# A minibinder against a Chloroflexota ABM domain

The starting design was a 79-residue minibinder modelled against an ABM domain-containing protein from unclassified Chloroflexota, possibly a single domain of it.

Target: MGENNMVVVQNRITAPASMAERIEHGFGQHSNLNEQPGFVSFKLLKATQAPGVAEDEVLYIASTEWESMEAYEAWRSGDAFARAHSGGQGPMRATLEIFEVKVTR

Starting design: NLPGEDDELYLPMTVQDGDDEYAFRFYKRGNTLRAFLAINGDEEKAKEVLSVEASEDKFMSVILGMLMQSGAYAKKAKQ

In silico complex, binder last:
């Protein structure tokens, strides 16, 4: 039977290829997540094949897994109130995506 | 709380969180990393949301932690 309440929270990060080593090193050093109630796992994924990635850029996903949405929300604070504007500026850009886990095998 | 003569732009970073865009600008001031946040392009209301002493080799770790908790800093900026 799959996990009924688990969520996966991902930051999809696009950055110049020259930043790859700094990003990997930076994620390797900062780790207070293991102490958070309801935290399950962290993975930094690097795309080796993905459409739409520019030749001079890298794509990472910083992926966390949580026992529940409530656990994630307790760690994360702040609900967005302001209106959206499309498009990011600058060399490192991220998009936050949140998924319910519907099936685990 | 605005960046001044002694602040060197280190890294601009944006995070898209649903309909909101968080535009961070990180500055180096000597051994200090400063972060300013503008929400949804409202640069006139940009606020300093972080000021920490750190060696420069630790800056990226701090920045990536802020990326993952960007909503917390957005709430702080609105206060």

The binder's first strand paired with the target strand carrying Met92, Ala94 and Leu96. Its first helix lay against the target's helical residues Arg22, Ile23, Gly26 and Phe27 and reached target Trp75.

All structures and verdicts here came from computation, not from measured binding. Every swap was in the binder, and each variant was compared with the working design, the best up to that point.

## D20N, M60A and S61I

Asp20 grazed the target loop from Ala80 to Arg83, Met60 touched target Arg22, and Ser61 hydrogen-bonded to the backbone of target Gly26. The variant scored far below the starting design, with no reliable pose. A shortened side chain at 60 or a branched one at 61 may have spoiled the fit between helices.

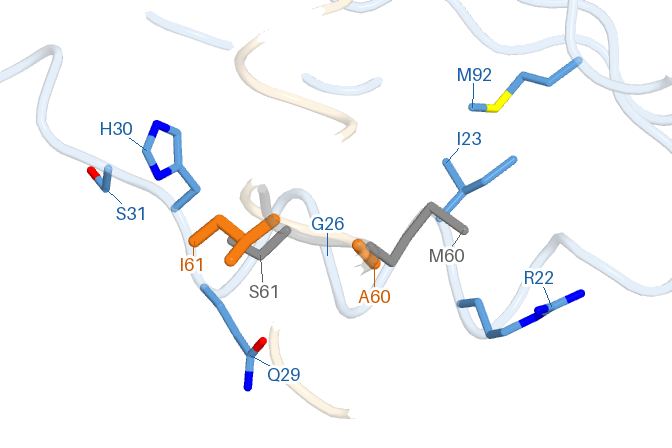
S61I and M60A near target Arg22, Gly26 and Gln29, overlaid on the earlier pose, with old side chains gray, new ones orange and target residues blue. Each close-up shows one of several predicted models, with close polar atoms joined by dashes; only those that persist from model to model count as bonds in the text.

## Q16V and M68Y

Gln16 paired through its backbone with target Ala94 and Leu96, while Met68 nestled among target Phe27, Phe42 and Trp75. Predicted binding was much weaker, and the binder could not be placed confidently. Rigid tyrosine may not fit where flexible methionine did, though Q16V could share the blame.

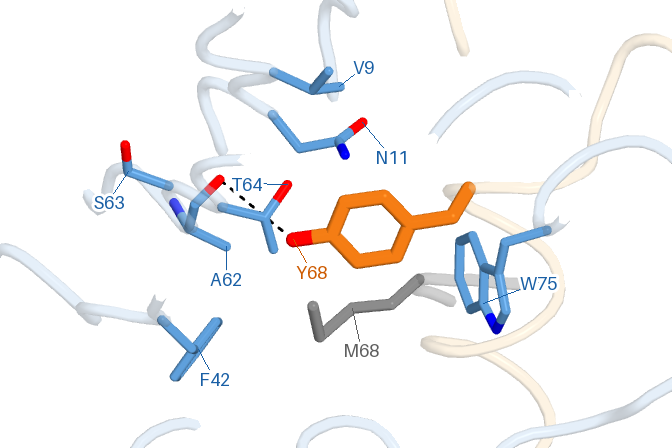
M68Y near target Phe42 and Trp75.

## T14V, L64I and K78T

Thr14 paired with target Met92 and Ala94, Leu64 touched target Ile23, Gly26, Phe27 and Met92, and Lys78 brushed target Phe81. Together the swaps were predicted to be neutral and were not kept. The pose shifted, Ser61 lost its hydrogen bond, and Thr78 made no steady contact. Val14 preserved the pairing and Ile64 still met target Gly26 and Phe27, which perhaps sufficed.

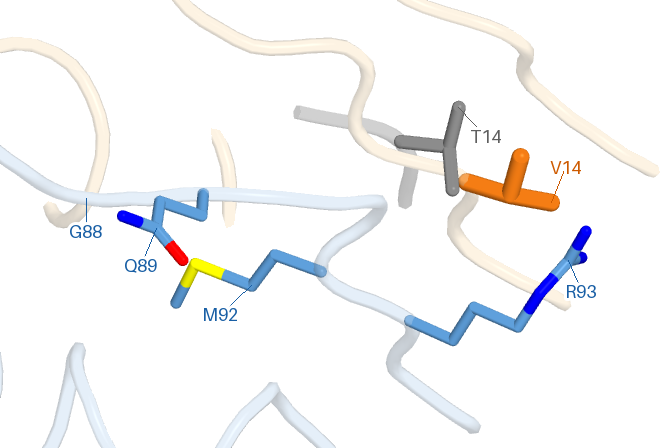
T14V near target Gly88, Met92 and Arg93.

## M60Q, L64F and Q69L

Met60 and Leu64 faced the target helix, and Gln69 hydrogen-bonded to the backbone of target Trp75. This combination ranked far worse and gave no dependable pose. Added polarity at 60 or bulk at 64 could have disturbed the hydrophobic face.

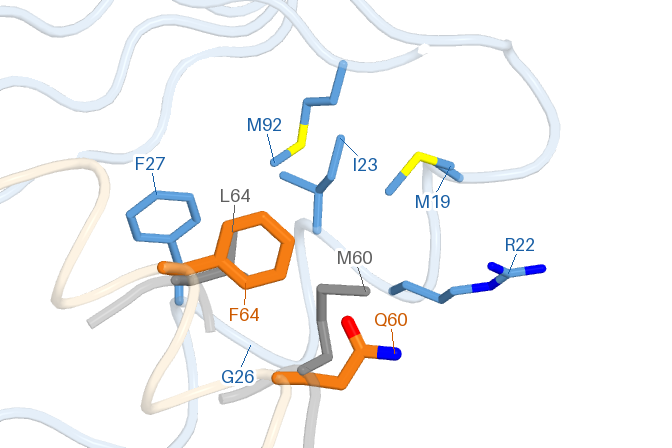
L64F and M60Q near target Arg22, Ile23 and Phe27.

## N40D and M66V

Asn40 lay against target Arg83 and His85, while Met66 had no steady target contact. The pair was predicted to be beneficial and entered the working design. Asp40 formed a backbone hydrogen bond with target Arg83, whose positive charge may also suit an acid. Val66 stayed clear of the target, but an indirect contribution could not be excluded.

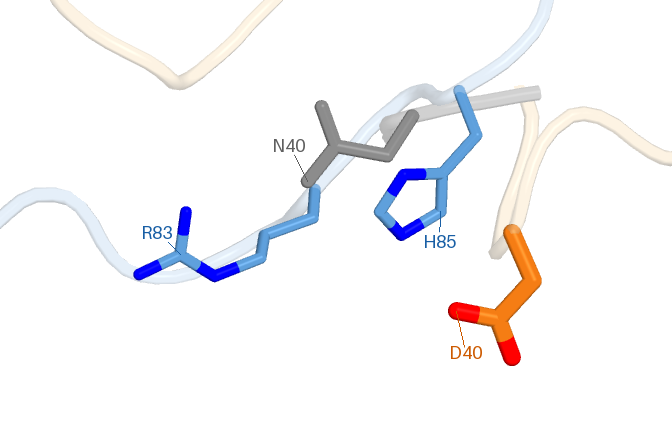
N40D near target Arg83 and His85, with the old binder overlaid on the new pose.

## K75E

Lys75, in the binder's second helix, lightly touched target Ser77 and Asp79. Reversing its charge was predicted to be harmful. Glu75 made no steady contact, and Thr14 lost its packing against target Gly88. Repulsion from target Asp79 was a plausible cause.

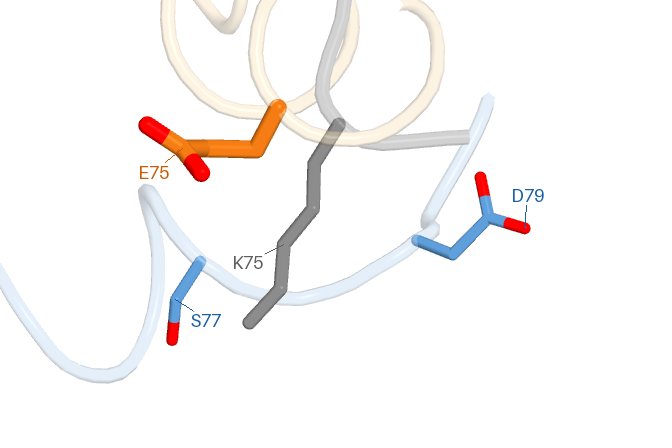
K75E near target Ser77 and Asp79.

## T14I and K58L

Thr14 now hydrogen-bonded to the backbone of target Gly88, and Lys58 skimmed target Gln29. The variant scored below the working design. Ile14 kept the strand pairing and met target Arg93 but lost the Gly88 bond, while Leu58 settled against target Gln29. These contacts did not clearly explain the decline.

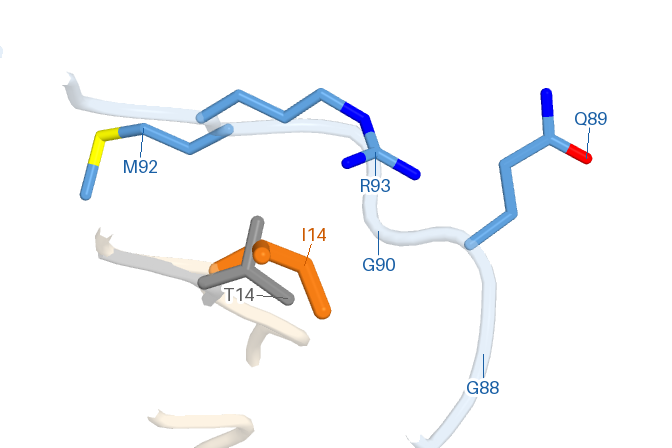
T14I near target Gly88, Met92 and Arg93.

## K58E

Lys58, with its marginal contact to target Gln29, was next swapped alone. The ranking was essentially unchanged, and lysine stayed. Glu58 was just as peripheral, suggesting that charge mattered little here, and Met60 gained contact with target Met92.

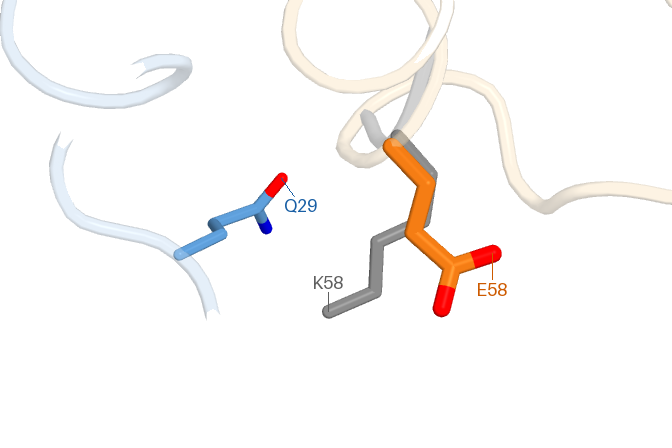
K58E beside target Gln29.

## D17P and G71S

Asp17 formed a salt bridge with target Arg76 and touched target Leu96, while Gly71 grazed target Asp79 and Ala80. The swaps were predicted to be harmless, but were not adopted. Pro17 retained only the Leu96 contact, and Ser71 remained marginal. Gln16 left target Thr95 as Met60 reached target Met92. The salt bridge appeared dispensable in this setting.

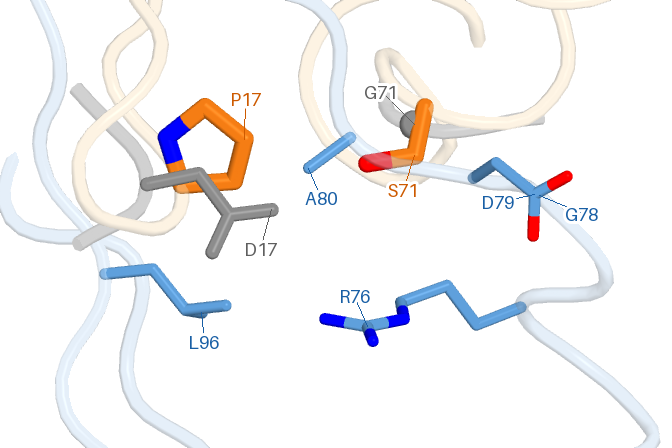
D17P and G71S near target Arg76, Asp79 and Leu96.

## Q69E

Gln69 rested against target Trp75 and hydrogen-bonded to its backbone. With glutamate, predicted binding was about the same, and glutamine stayed. Glu69 kept the packing without the bond, which therefore seemed to contribute little.

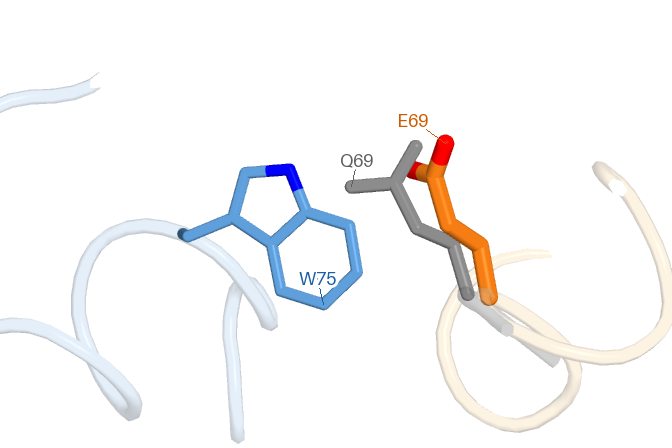
Q69E beside target Trp75.

## T14M

Thr14 contacted target Gly88 besides pairing with target Met92 and Ala94. Methionine scored level with it and was not kept. Only the backbone pairing survived, implying that it mattered more than the threonine hydroxyl.

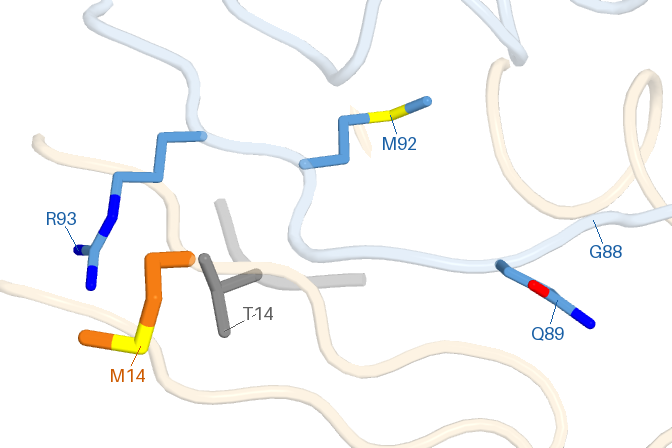
T14M near target Gly88, Met92 and Arg93.

## L11F and D17Y

Leu11 touched target Met19 and Met92, and Asp17 held its salt bridge to target Arg76. The aromatic pair ranked worse. Phe11 kept the same partners, and Tyr17 lay against target Arg76 and Leu96. Binder Tyr10 gained a hydrogen bond to target Arg22, while Thr14 lost its packing against target Gly88. Since D17P had removed the salt bridge without evident cost, added bulk was perhaps the likelier cause.

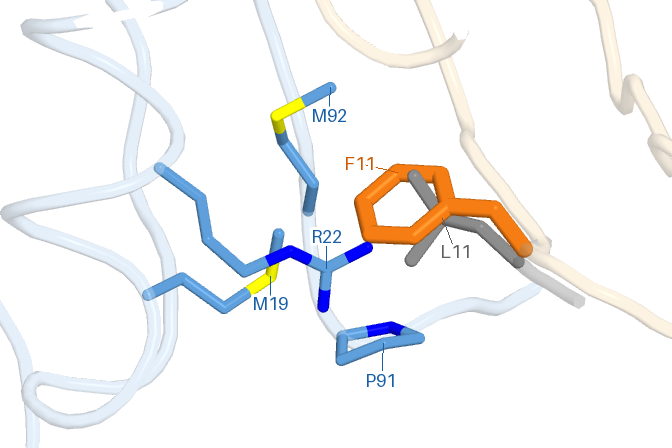
L11F near target Met19 and Met92.

## E21D, L64Y and L67F

Glu21 made a backbone hydrogen bond with target Ala84, Leu64 lay on the target helix, and Leu67 touched target Asn11, Ile13 and Ala94. The swaps were predicted to be strongly deleterious. Asp21 lost the bond, Tyr64 moved toward target Phe42, and both new rings met target Phe27, which Met68 no longer reached. Val15 and Ser61 also lost contacts, and gains along the target loop did not compensate. The rings probably crowded the core.

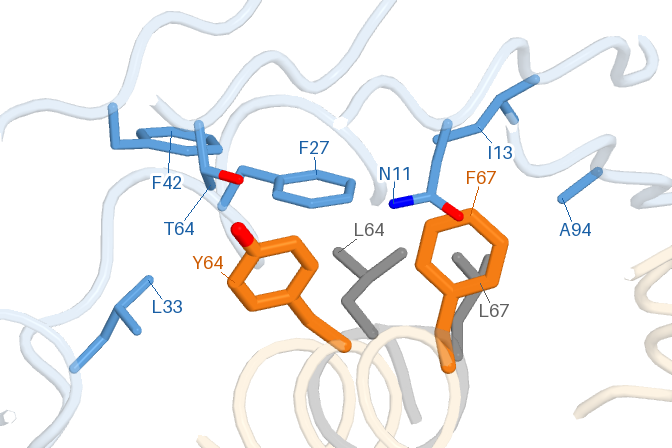
L64Y and L67F near target Ile13, Phe27 and Phe42.

## I63F and G71V

Ile63 made only glancing contact with target Met92, as did Gly71 with target Asp79 and Ala80. Enlarging both left predicted binding far weaker and the pose unresolved. Position 71 had accepted serine but may have lacked room for valine, or Phe63 may have disrupted the helix's packing.

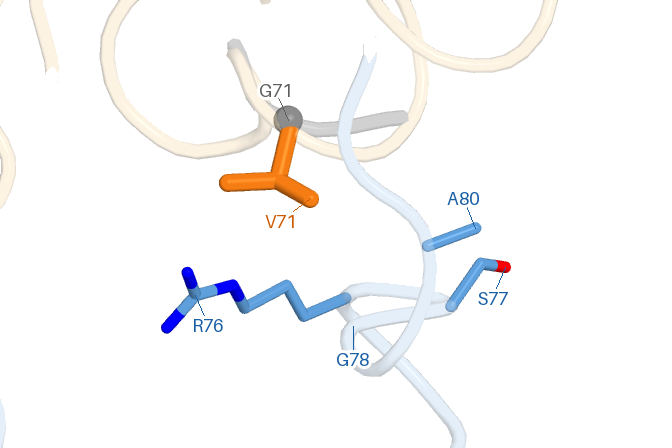
G71V near target Ser77, Gly78 and Ala80.

## E21Y

Glu21, on the binder's second strand, met target Ala84 through its backbone. Tyrosine was predicted to be helpful and joined the working design. Tyr21 lay against target His85 in place of that bond, so its ring probably offered the loop a better packing surface.

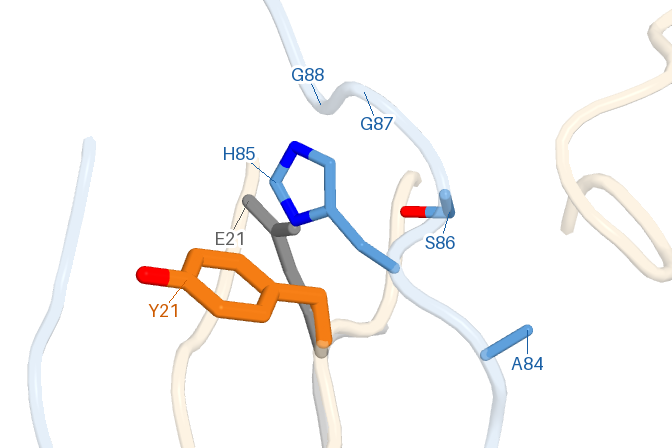
E21Y near target Ala84, His85 and Gly87.

## L37M, L67A and Q69R

Leu37 had no steady target contact, Leu67 covered target Asn11, Ile13 and Ala94, and Gln69 met target Trp75. The variant scored far lower, with no trustworthy pose. Alanine may have left a cavity over the target strands, and Arg69 may have repelled target Arg76.

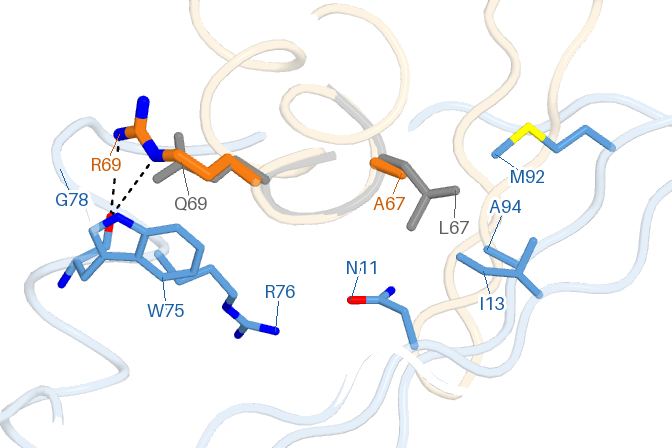
Q69R and L67A near target Ile13, Trp75 and Arg76.

## D20I, M60F and S61R

Asp20 hydrogen-bonded to the backbone of target Ala82, Met60 touched target Met19 and Arg22, and Ser61 lay against target Gly26. The variant scored above the working design and replaced it. Ile20 met target Ala80, Phe60 extended the contact to target Ile23, and Arg61 lay along target Gln29. Broader hydrophobic packing may have helped, though no swap was isolated.

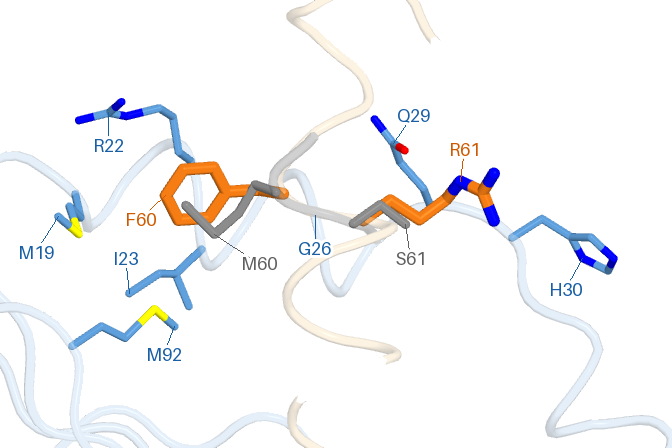
M60F and S61R near target Met19, Arg22, Ile23 and Gln29.

## R61F

Arg61 ran alongside target Gln29. Phenylalanine ranked far worse, and no convincing complex emerged. This polar edge had accommodated both small serine and flexible arginine, so a rigid hydrophobic ring probably fitted it poorly.

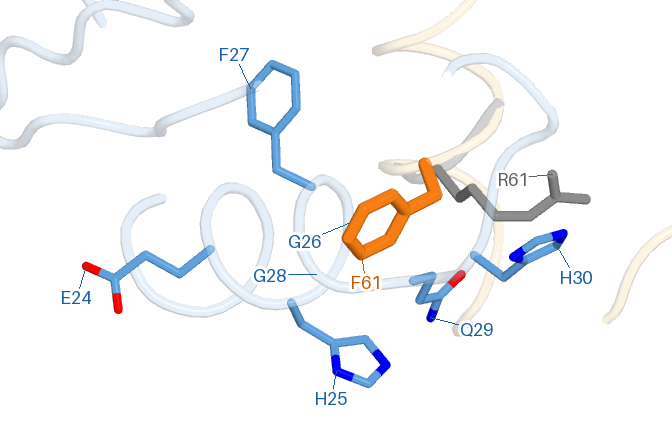
R61F near target Gly26 and Gln29, overlaid on the earlier pose.

## D40G and L67Q

Asp40 by now only brushed target Arg83, while Leu67 still covered target Asn11, Ile13 and Ala94. Predicted binding became much weaker, and the binder's placement was uncertain. Burying a polar amide at 67 was a likely cost, although glycine may also have loosened the binder's loop.

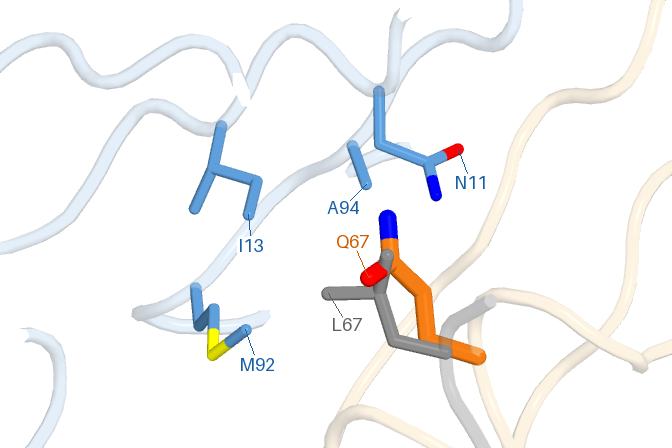
L67Q near target Asn11, Ile13 and Ala94.

## The final design and the target's preferences

The best design carried D20I, E21Y, N40D, M60F, S61R and M66V. It ranked far better than the start, with a confidently predicted interface.

Final design: NLPGEDDELYLPMTVQDGDIYYAFRFYKRGNTLRAFLAIDGDEEKAKEVLSVEASEDKFFRVILGVLMQSGAYAKKAKQ

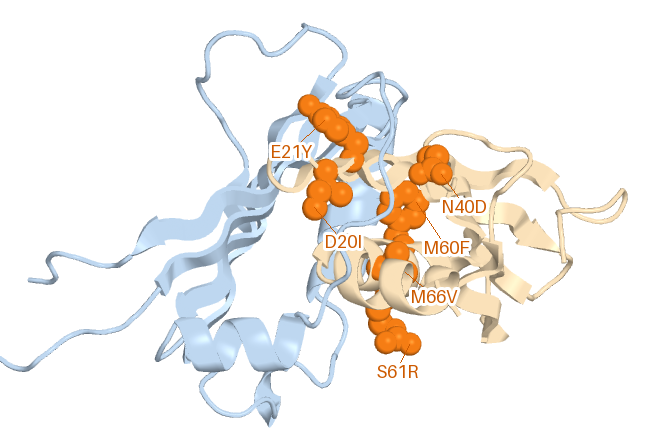
The final complex, with the target pale blue, the binder pale orange and side chains differing from the start as orange spheres.

The predictions favored a binder strand paired through positions 14 and 16 with target Met92, Ala94 and Leu96, beside a hydrophobic helix face. That face carried phenylalanine at 60 against target Met19, Arg22 and Ile23, leucine or isoleucine at 64 against target Phe27, leucine at 67 over target Ile13 and Ala94, and methionine at 68 against target Trp75.

At the edges, they favored tyrosine at 21, which finally lay against target Gly87, and lysine at 75 near target Asp79. Ile20, Asp40, Arg61 and Val66 were favored only as parts of combinations. The side chains at 14, 58 and 69 each tolerated a substitution.

The clearest predicted liabilities were phenylalanine at 61 and glutamate at 75, each tested alone. Aromatic rings at 64, 67 or 68, and small or polar residues at 60 or 67, also appeared best avoided, although they were only ever tested alongside other swaps.